# Fitting a nanobody to an Xcc1710-like domain

The surface this nanobody covers is a patch of strands, helices and loops where hydrophobic side chains lie among arginines and glutamates. It belongs to the target, an Xcc1710-like domain-containing protein from Burkholderiales. Every structure and binding effect described here is computed, not measured.

Target sequence: MKFQLDEPQGGNSISRHDARGVWVNGQPHTASVLVPWKGEVVAWPPSRFEELQPAHFEAIKALNPELVVFGSGARLRFPSPALWRGLVEARIGFEVMDLAAACRTYNVLASEGRNVLAALLIEG

Starting nanobody: EVQLVESGGGLVQPGGSLRLSCAASGVTFEVLSSGWFRQAPGKGREFVATHLKIGSLERTNYADSVKGRFTISRDNAGNSVYLQMNSLRAEDTAVYYCLFKILVGSGYGGYYDYWGQGTQVTVSS

The predicted pose of the binder on its target:
């Protein structure tokens, strides 16, 4: 029955999400995370939207994604362009949406073989 | 080279409507998202609306200030994006810029942002 969902294509998938967190590869995360297409899920320091700093987005560059989907929490909130300017300069795509949309978008893009990273702000 | 040309701006009374168009030329690769931003005098450029189409995913997003009044749309080929602006208010006065995000090439992150020249929208009685 369940045979094809566990075949490695990108390595990560987001199976659940709610107001308190996300489940990546069956593991719950109640604090902000970076979910690369392949490789380990990475703890992401900001715990509130107002804490976002350029260094947080520079850390994403080190993971070398083609596209970042930023989940801003329960509501769509656009971070200042200065925060993610380094991603644009590196030709990395950057899309902003609420957390739920970011999780769904990540799963679709990852399943289609794109090197997508979800940057998920979890305010908890 | 990708070039974007906005049109459809102008002077309109409060409560009126305008339809902005943005046509892209030179696009030989996938257009992943397109949208509209605006800049009022003395302010930074602010988000208005986006249409995202990546693979099987399709989404629209709107700034709260324009929800219910503005509608973004994109032709089937994705080389033009439109903004239908209804119930216009004085605070909508700005230069409106279209933005296309295009994947160019393969390998290292090849996403590029292309901005139009801007079209003036003035809402005044």
């Amino acid at each position: 029955m369940k045979f094809q969902l566990d075949e490695p294509q990108g390595g990560n998938s987001i199976s659940r999400h709610d107001a308190r967190g996300v489940w990546v590869n069956g593991q719950p995360h109640t604090a902000s995370v970076l979910v690369p297409w392949k490789g380990e899920v990475v703890a992401w320091p900001p715990s509130r939207f107002e804490e976002l700093q350029p260094a947080h987005f520079e850390a994403i560059k080190a993971l070398n994604p083609e596209l970042v989907v930023f989940g801003s929490g329960a509501r769509l909130r656009f971070p200042s362009p200065a925060l993610w300017r380094g991603l644009v300069e590196a030709r990395i795509g950057f899309e902003v949406m609420d957390l739920a949309a970011a999780c769904r978008t990540y799963n679709v893009l990852a399943s289609e073989g794109r090197n997508v990273l979800a940057a998920l702000l979890i305010e908890g | 080279e990708v070039q974007l040309v906005e049109s459809g701006g102008g002077l309109v009374q409060p409560g009126g409507s305008l339809r902005l168009s943005c046509a892209a030329s030179g696009v030989t690769f996938e257009v992943l998202s397109s949208g509209w931003f605006r800049q009022a005098p003395g302010k930074g450029r602010e988000f208005v609306a986006t249409h995202l189409k990546i693979g099987s995913l399709e989404r629209t997003n709107y700034a709260d200030s324009v929800k219910g009044r503005f509608t973004i749309s994109r032709d089937n080929a994705g080389n033009s994006v439109y903004l239908q602006m209804n119930s216009l208010r004085a605070e909508d006065t700005a230069v409106y810029y279209c933005l296309f995000k295009i994947l160019v090439g393969s390998g290292y992150g090849g996403y590029y942002d292309y901005w139009g020249q801007g079209t003036q929208v003035t809402v005044s009685s």

Residues are numbered sequentially along each chain, not by an antibody scheme, and CDR1, CDR2 and CDR3 are the binder's variable loops. Each variant is made from the template, the best design so far, and compared with it.

## 1. Lys101Trp and Leu103Gln

Together, Lys101Trp and Leu103Gln in CDR3 are computed to be strongly unfavorable. In the template, Lys101 only grazes target Phe94 and Glu95, and binder Leu103 brushes target Arg114. The variant has no reliable placement on the target. Tryptophan may be too bulky here, but the two effects cannot be separated.

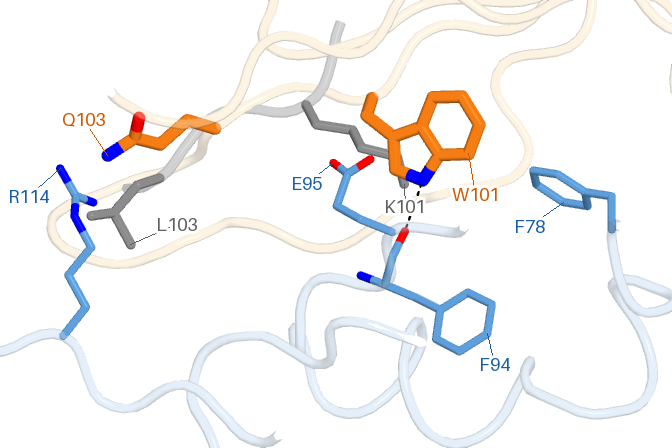
Lys101Trp and Leu103Gln near target Phe94, Glu95 and Arg114, with old side chains gray, new ones orange and target residues blue. Dashes in these pictures mark polar contacts in a single prediction; the text follows the consensus of the predictions, so the two can differ.

## 2. Phe29Ser and Leu52Ile

With Phe29Ser in CDR1 and Leu52Ile in CDR2, the nanobody is about as likely to bind, by the model. Neither side chain at position 29 touches the target consistently. The pose shifts, and Ile52 rests on target Val108, whereas leucine lies against target Glu95. This looks like an even trade, and the template stays.

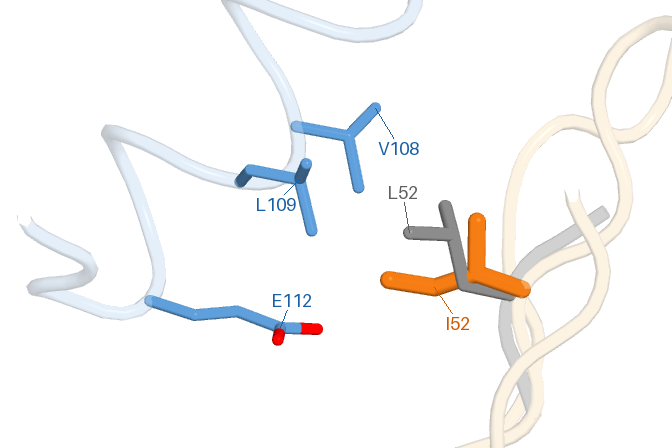
Leu52Ile near target Val108, Leu109 and Glu112, with the old binder overlaid on the new pose.

## 3. Gly55Glu and Asp113Arg

Combining Gly55Glu in CDR2 with Asp113Arg in CDR3 makes binding far less likely, by the model. The template's Gly55 has no stable partner, while its Asp113 sits against target Val88. Both changes add bulk and alter charge, so either could explain why no convincing complex emerges.

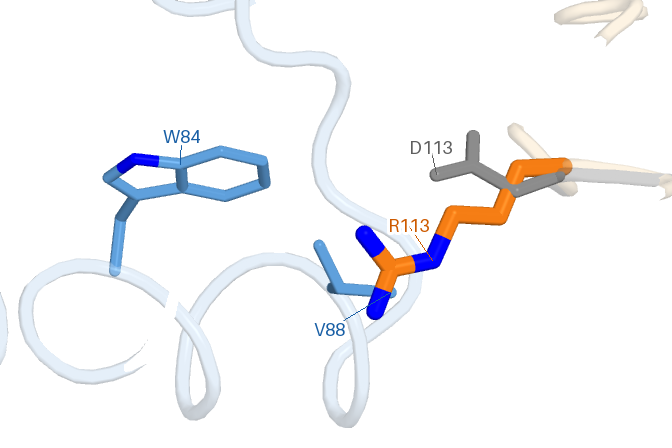
Asp113Arg near target Trp84 and Val88, with the variant overlaid on the template's pose.

## 4. Ser56His and Tyr108His

Ser56His in CDR2 and Tyr108His in CDR3 are computed to be roughly neutral. Unlike the serine, which has no lasting contact, His56 hydrogen-bonds to target Glu112. Binder position 108 lacks a regular partner before and after. A new hydrogen bond need not improve a design, perhaps because it replaces bonds to water, and neither change is kept.

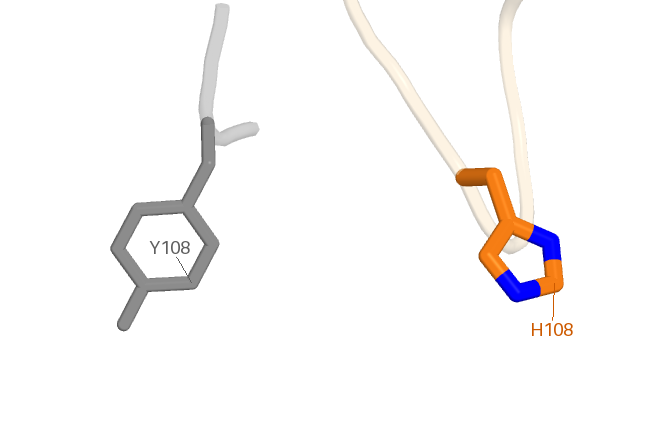
Tyr108His, with the old binder overlaid on the new pose and no target residue near enough to draw.

## 5. Gly107Asn and Tyr111Met

The CDR3 pair Gly107Asn and Tyr111Met is computed to be highly unfavorable. Binder Gly107 only skims target Glu66, but Tyr111 lies against target Leu67 and Gly93 and forms a backbone-to-backbone hydrogen bond with target Arg91. The variant's pose is uncertain. Methionine has the same backbone groups, but may position them less well than a snugly seated ring does.

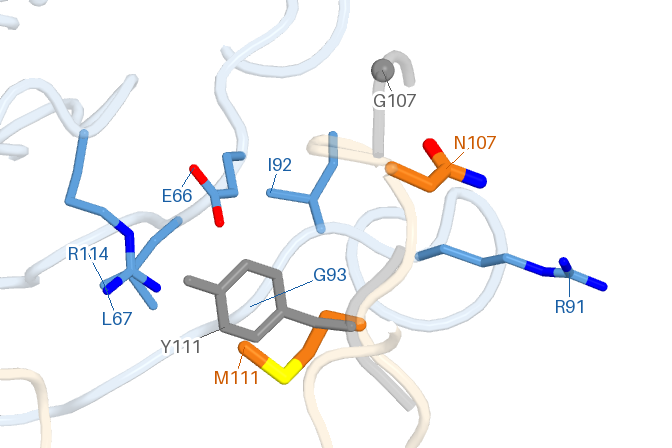
Tyr111Met and Gly107Asn near target Glu66, Leu67, Arg91 and Gly93.

## 6. Ser33Thr and Tyr111Asp

A variant carrying Ser33Thr in CDR1 and Tyr111Asp in CDR3 is much less likely to bind, by the model. It cannot be placed with confidence. Threonine retains a hydroxyl like the one Ser33 uses to hydrogen-bond to target Glu95. Aspartate seems the harsher change, replacing the ring on hydrophobic target Leu67 with a short, charged group.

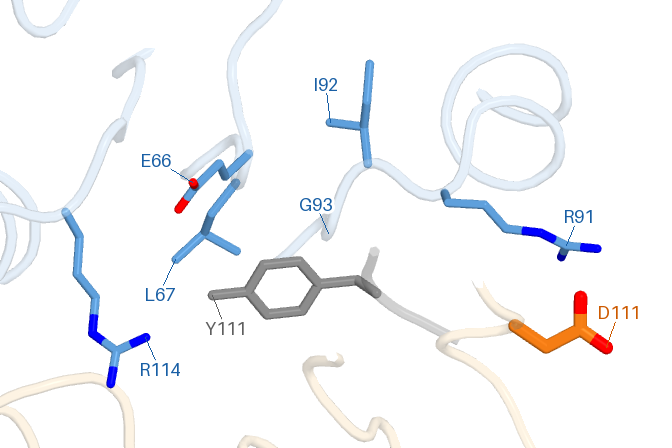
Tyr111Asp near target Glu66, Leu67 and Arg91, with the variant overlaid on the template's pose.

## 7. Lys101Arg and Asp113Ala

Lys101Arg and Asp113Ala, both in CDR3, are computed to be very unfavorable, leaving no dependable pose. Arginine keeps the positive charge that lysine holds near target Phe94 and Glu95, but has a broader tip. Alanine trims the residue that meets target Val88. Crowding, lost packing or both could be responsible.

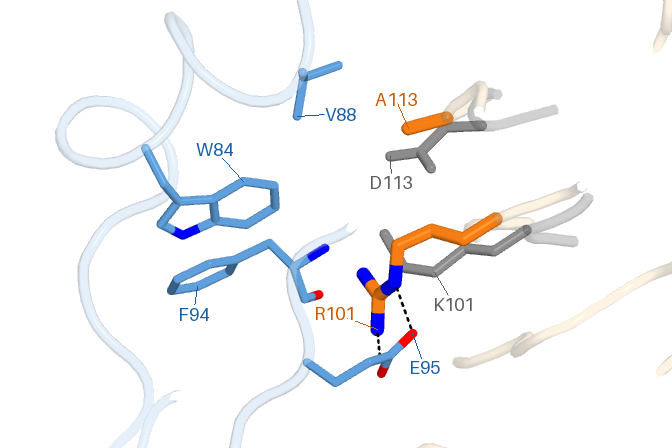
Lys101Arg and Asp113Ala near target Trp84, Val88, Phe94 and Glu95.

## 8. Glu30Trp and Tyr112Lys

After Glu30Trp in CDR1 and Tyr112Lys in CDR3, binding is far less likely, by the model. The template's Glu30 makes no persistent contact, whereas its Tyr112 leans on target Arg91. Aromatic rings pair well with arginine, and lysine might repel it, though the variant gives no trustworthy structure in which to check.

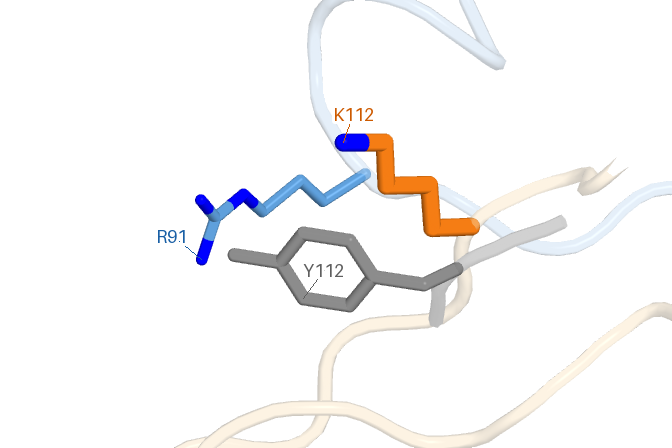
Tyr112Lys beside target Arg91.

## 9. Gly109Tyr and Tyr111Ser

In CDR3, Gly109Tyr with Tyr111Ser is computed to be sharply unfavorable. Binder Gly109 lightly touches target Glu66 and Arg91, and a ring there may restrict the loop. Serine is probably too small to cover target Leu67 and Gly93 as the original tyrosine does. No clear binding mode remains.

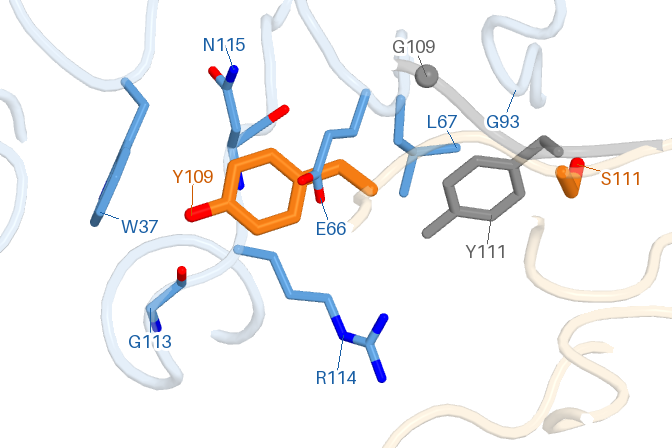
Gly109Tyr and Tyr111Ser near target Glu66, Leu67 and Gly93, with the variant overlaid on the template's pose.

## 10. Ser56Glu and Leu57Ser

Ser56Glu and Leu57Ser in CDR2 leave the nanobody much less likely to bind, by the model. Binder Ser56 has no regular contact to lose, but Leu57 rests on target Thr105. The variant finds no settled position, possibly because a small polar serine cannot replace that nonpolar packing. The added charge may also contribute.

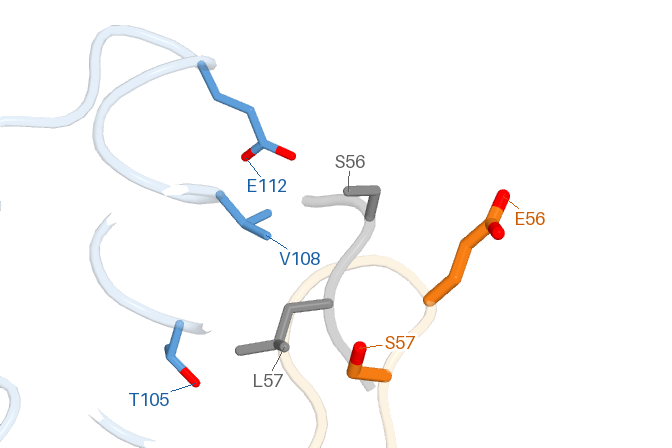
Leu57Ser and Ser56Glu near target Thr105, Val108 and Glu112.

## 11. Glu30Gly and Lys101Arg

Pairing Glu30Gly in CDR1 with Lys101Arg in CDR3 is computed to be strongly unfavorable, and the pose becomes unreliable. The old contacts explain little, since binder Glu30 has no consistent partner and Lys101 only light ones. Still, every variant replacing Lys101 fares badly, suggesting that lysine suits the space beside target Phe94 and Glu95.

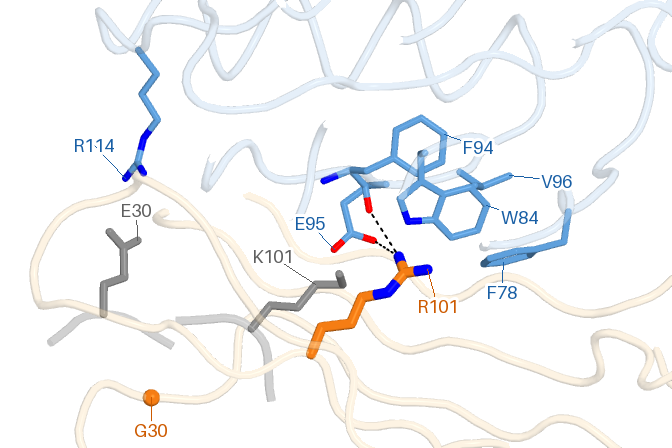
Lys101Arg and Glu30Gly with target Phe78, Phe94, Glu95 and Arg114.

## 12. Gly107Ile and Gly110Lys

The CDR3 changes Gly107Ile and Gly110Lys are computed to be favorable. The glycines only brush target Glu66 and Arg91, respectively. Now Ile107 lies against target Arg114 and Lys110 against target Arg91, while binder Tyr108 gains a hydrogen bond to the backbone of target Gly113.

Lysine beside arginine may seem odd, but both have hydrocarbon stems that can touch while their charged tips point apart. Replacing glycines may also stiffen the loop. Both changes enter the template.

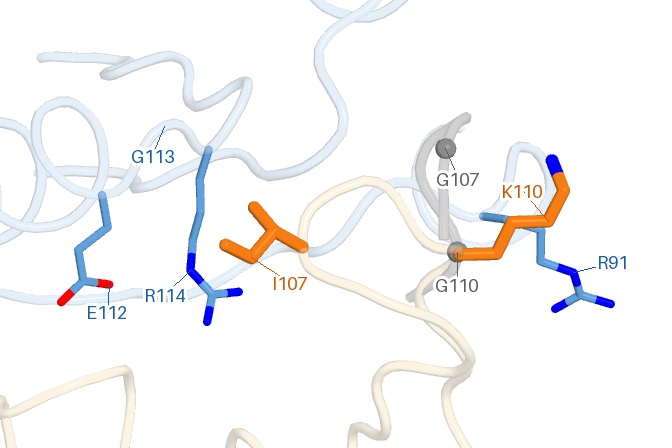
Gly107Ile and Gly110Lys near target Arg91, Gly113 and Arg114, with the old binder overlaid on the new pose.

## 13. Leu52Lys and Leu57Pro

With Leu52Lys and Leu57Pro in CDR2, the nanobody is far less likely to bind, by the model. The leucines pack against target Glu95 and Thr105, respectively, and no credible complex forms with their replacements. Lysine could in principle pair with the glutamate, but burying a charge is costly, and proline may distort the loop.

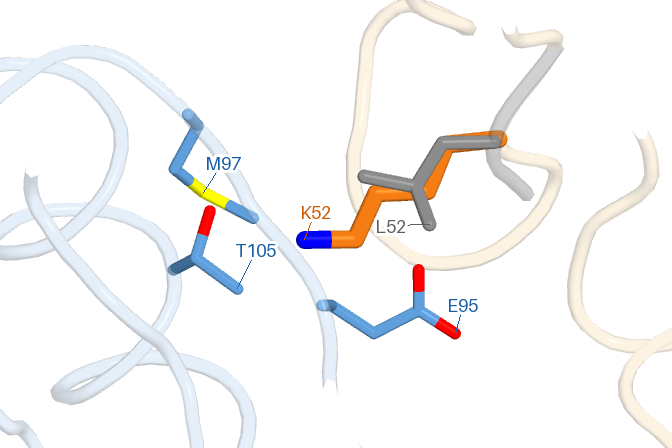
Leu52Lys near target Glu95, Met97 and Thr105, with the variant overlaid on the template's pose.

## 14. Ile54Tyr and Gly55Ser

Ile54Tyr and Gly55Ser in CDR2 make binding more likely, by the model. Isoleucine touches target Glu95 and Leu109; tyrosine instead lies against target Leu67 and Glu95, hydrogen-bonding to the latter. Serine turns glycine's faint contact with target Glu112 into a hydrogen bond.

Elsewhere, binder Leu57 gains packing against target Val108 and Leu109, and binder Tyr108 loses its bond to target Gly113. Hydroxyls are good donors to carboxylates, which plausibly explains the net gain. Both changes are carried forward.

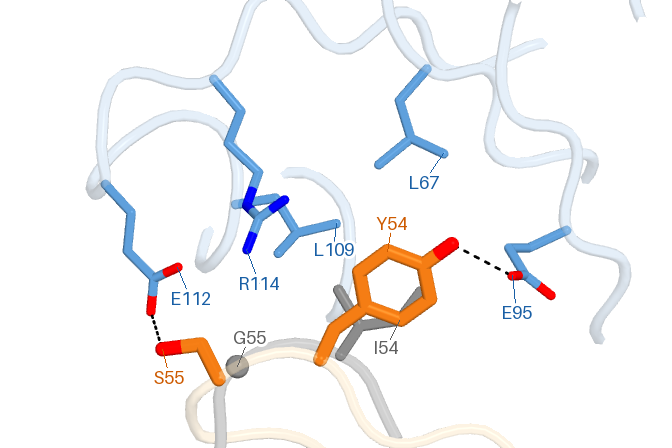
Ile54Tyr and Gly55Ser near target Leu67, Glu95, Leu109 and Glu112.

## 15. Ser33Tyr and Lys110Trp

Introducing Ser33Tyr in CDR1 and Lys110Trp in CDR3 is computed to be highly unfavorable. The serine hydrogen-bonds to target Glu95, and the lysine lies along target Arg91. Tyrosine would hold its hydroxyl much farther out, and tryptophan is less adaptable than lysine. Crowding is plausible, though the variant's placement is too uncertain to tell.

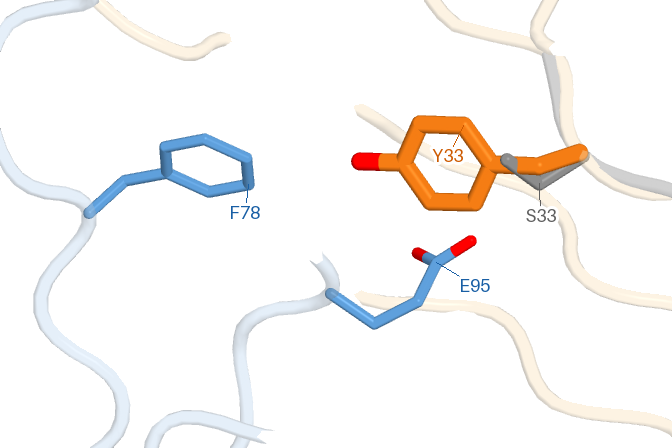
Ser33Tyr near target Phe78 and Glu95, with the variant overlaid on the template's pose.

## 16. Tyr54Ile and Leu57Tyr

The CDR2 reversion Tyr54Ile, together with Leu57Tyr, is computed to be favorable. Position 54 gives up its packing and hydrogen bond with target Glu95, keeps target Leu67 and regains target Leu109. Position 57 moves from target Thr105, Val108 and Leu109 to target Met97 and Ala101.

Each new side chain thus has nonpolar partners, which may outweigh the lost bond, although neither change can be credited alone. This variant becomes the template.

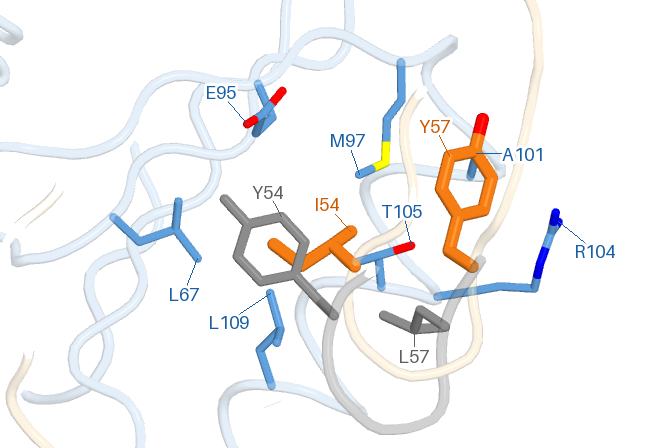
Tyr54Ile and Leu57Tyr near target Leu67, Met97, Ala101 and Leu109.

## 17. Tyr57His and Tyr112Leu

Tyr57His in CDR2 plus Tyr112Leu in CDR3 gives a variant much less likely to bind, by the model. Its pose is unresolved. Histidine, smaller and more polar, may cover target Met97 and Ala101 poorly, while leucine lacks the aromatic face that tyrosine can offer target Arg91.

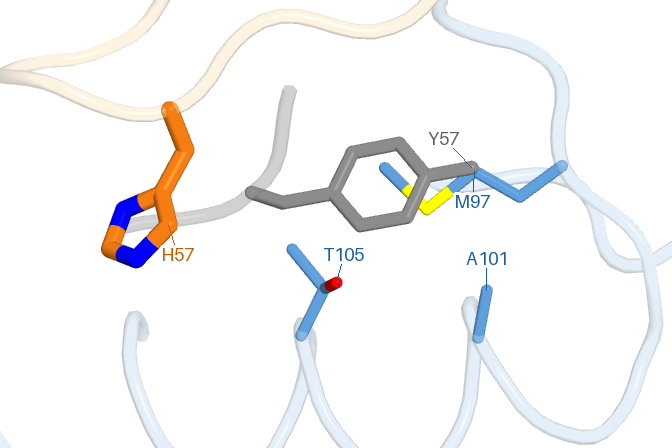
Tyr57His near target Met97, Ala101 and Thr105, with the variant overlaid on the template's pose.

## 18. Tyr111Met and Tyr112Phe

The neighboring CDR3 changes Tyr111Met and Tyr112Phe are computed to be very unfavorable, with no reliable complex. The template's Tyr111 nestles among target Glu66, Leu67, Ile92 and Gly93, its backbone bonded to target Arg91. Phenylalanine at 112 preserves a ring that could still meet that arginine, so methionine is the likelier cause, though the missing hydroxyl may matter too.

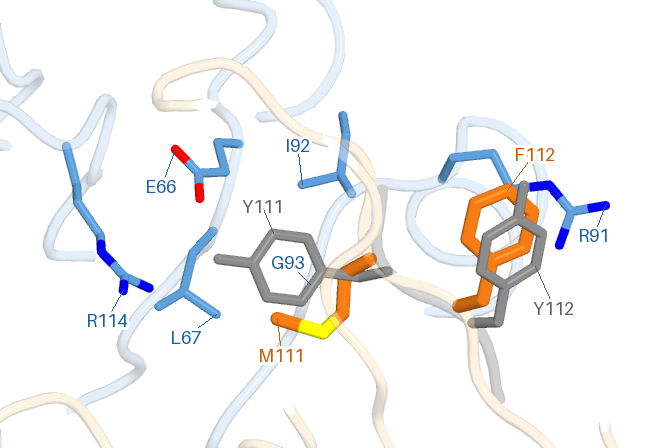
Tyr111Met and Tyr112Phe near target Glu66, Leu67, Arg91, Ile92 and Gly93.

## The final design

The best design is variant 16, which differs from the start by Gly55Ser, Leu57Tyr, Gly107Ile and Gly110Lys. By the model, it is far more likely to bind than the starting nanobody, and its interface is predicted with confidence.

Final nanobody: EVQLVESGGGLVQPGGSLRLSCAASGVTFEVLSSGWFRQAPGKGREFVATHLKISSYERTNYADSVKGRFTISRDNAGNSVYLQMNSLRAEDTAVYYCLFKILVGSIYGKYYDYWGQGTQVTVSS

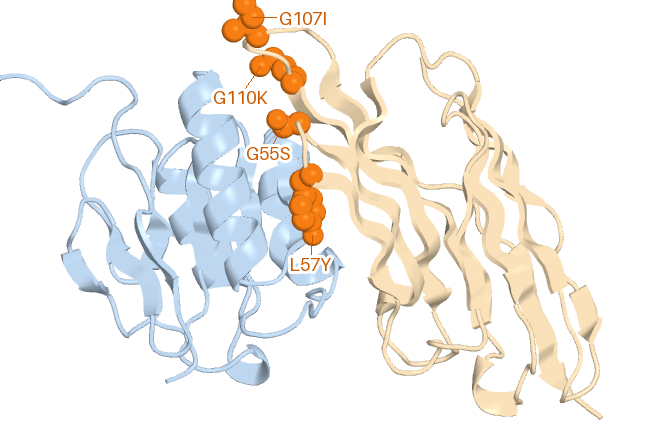
The final complex, with the target pale blue, the binder pale orange and side chains that differ from the start as orange spheres.

## What this target wants from a binder

Because the changes come in pairs, preferences at single positions are inferences. In CDR3, the predictions favor tyrosine at 111 against target Leu67 and Gly93, and tyrosine at 112 against target Arg91. They also favor keeping binder Lys101, which ends up hydrogen-bonded to the backbone of target Phe94, and binder Asp113 against target Val88. Isoleucine at 107 with lysine at 110 does better than the glycines, though of that pair only lysine remains among the final design's main contacts.

In CDR2, the predictions favor aliphatic side chains at 52, against target Glu95, and at 54, against target Leu67 and Leu109. These go with a small hydrogen-bond donor at 55 for target Glu112 and tyrosine at 57 for target Met97 and Ala101.

The framework, never varied here, completes the modelled interface. Its Phe37, Phe47 and Trp115 cover target Leu76, Phe78 and Pro81, and its Asp64 forms a salt bridge with target Arg75.

The predictions argue against replacing binder Tyr111, Tyr112, Lys101 or Asp113, against serine, proline or histidine at 57, and, more tentatively, against lysine at 52 or extra bulk at 33 and 110. Overall, they favor well-fitted rings and hydrocarbon chains, with hydrogen bonds in a supporting role.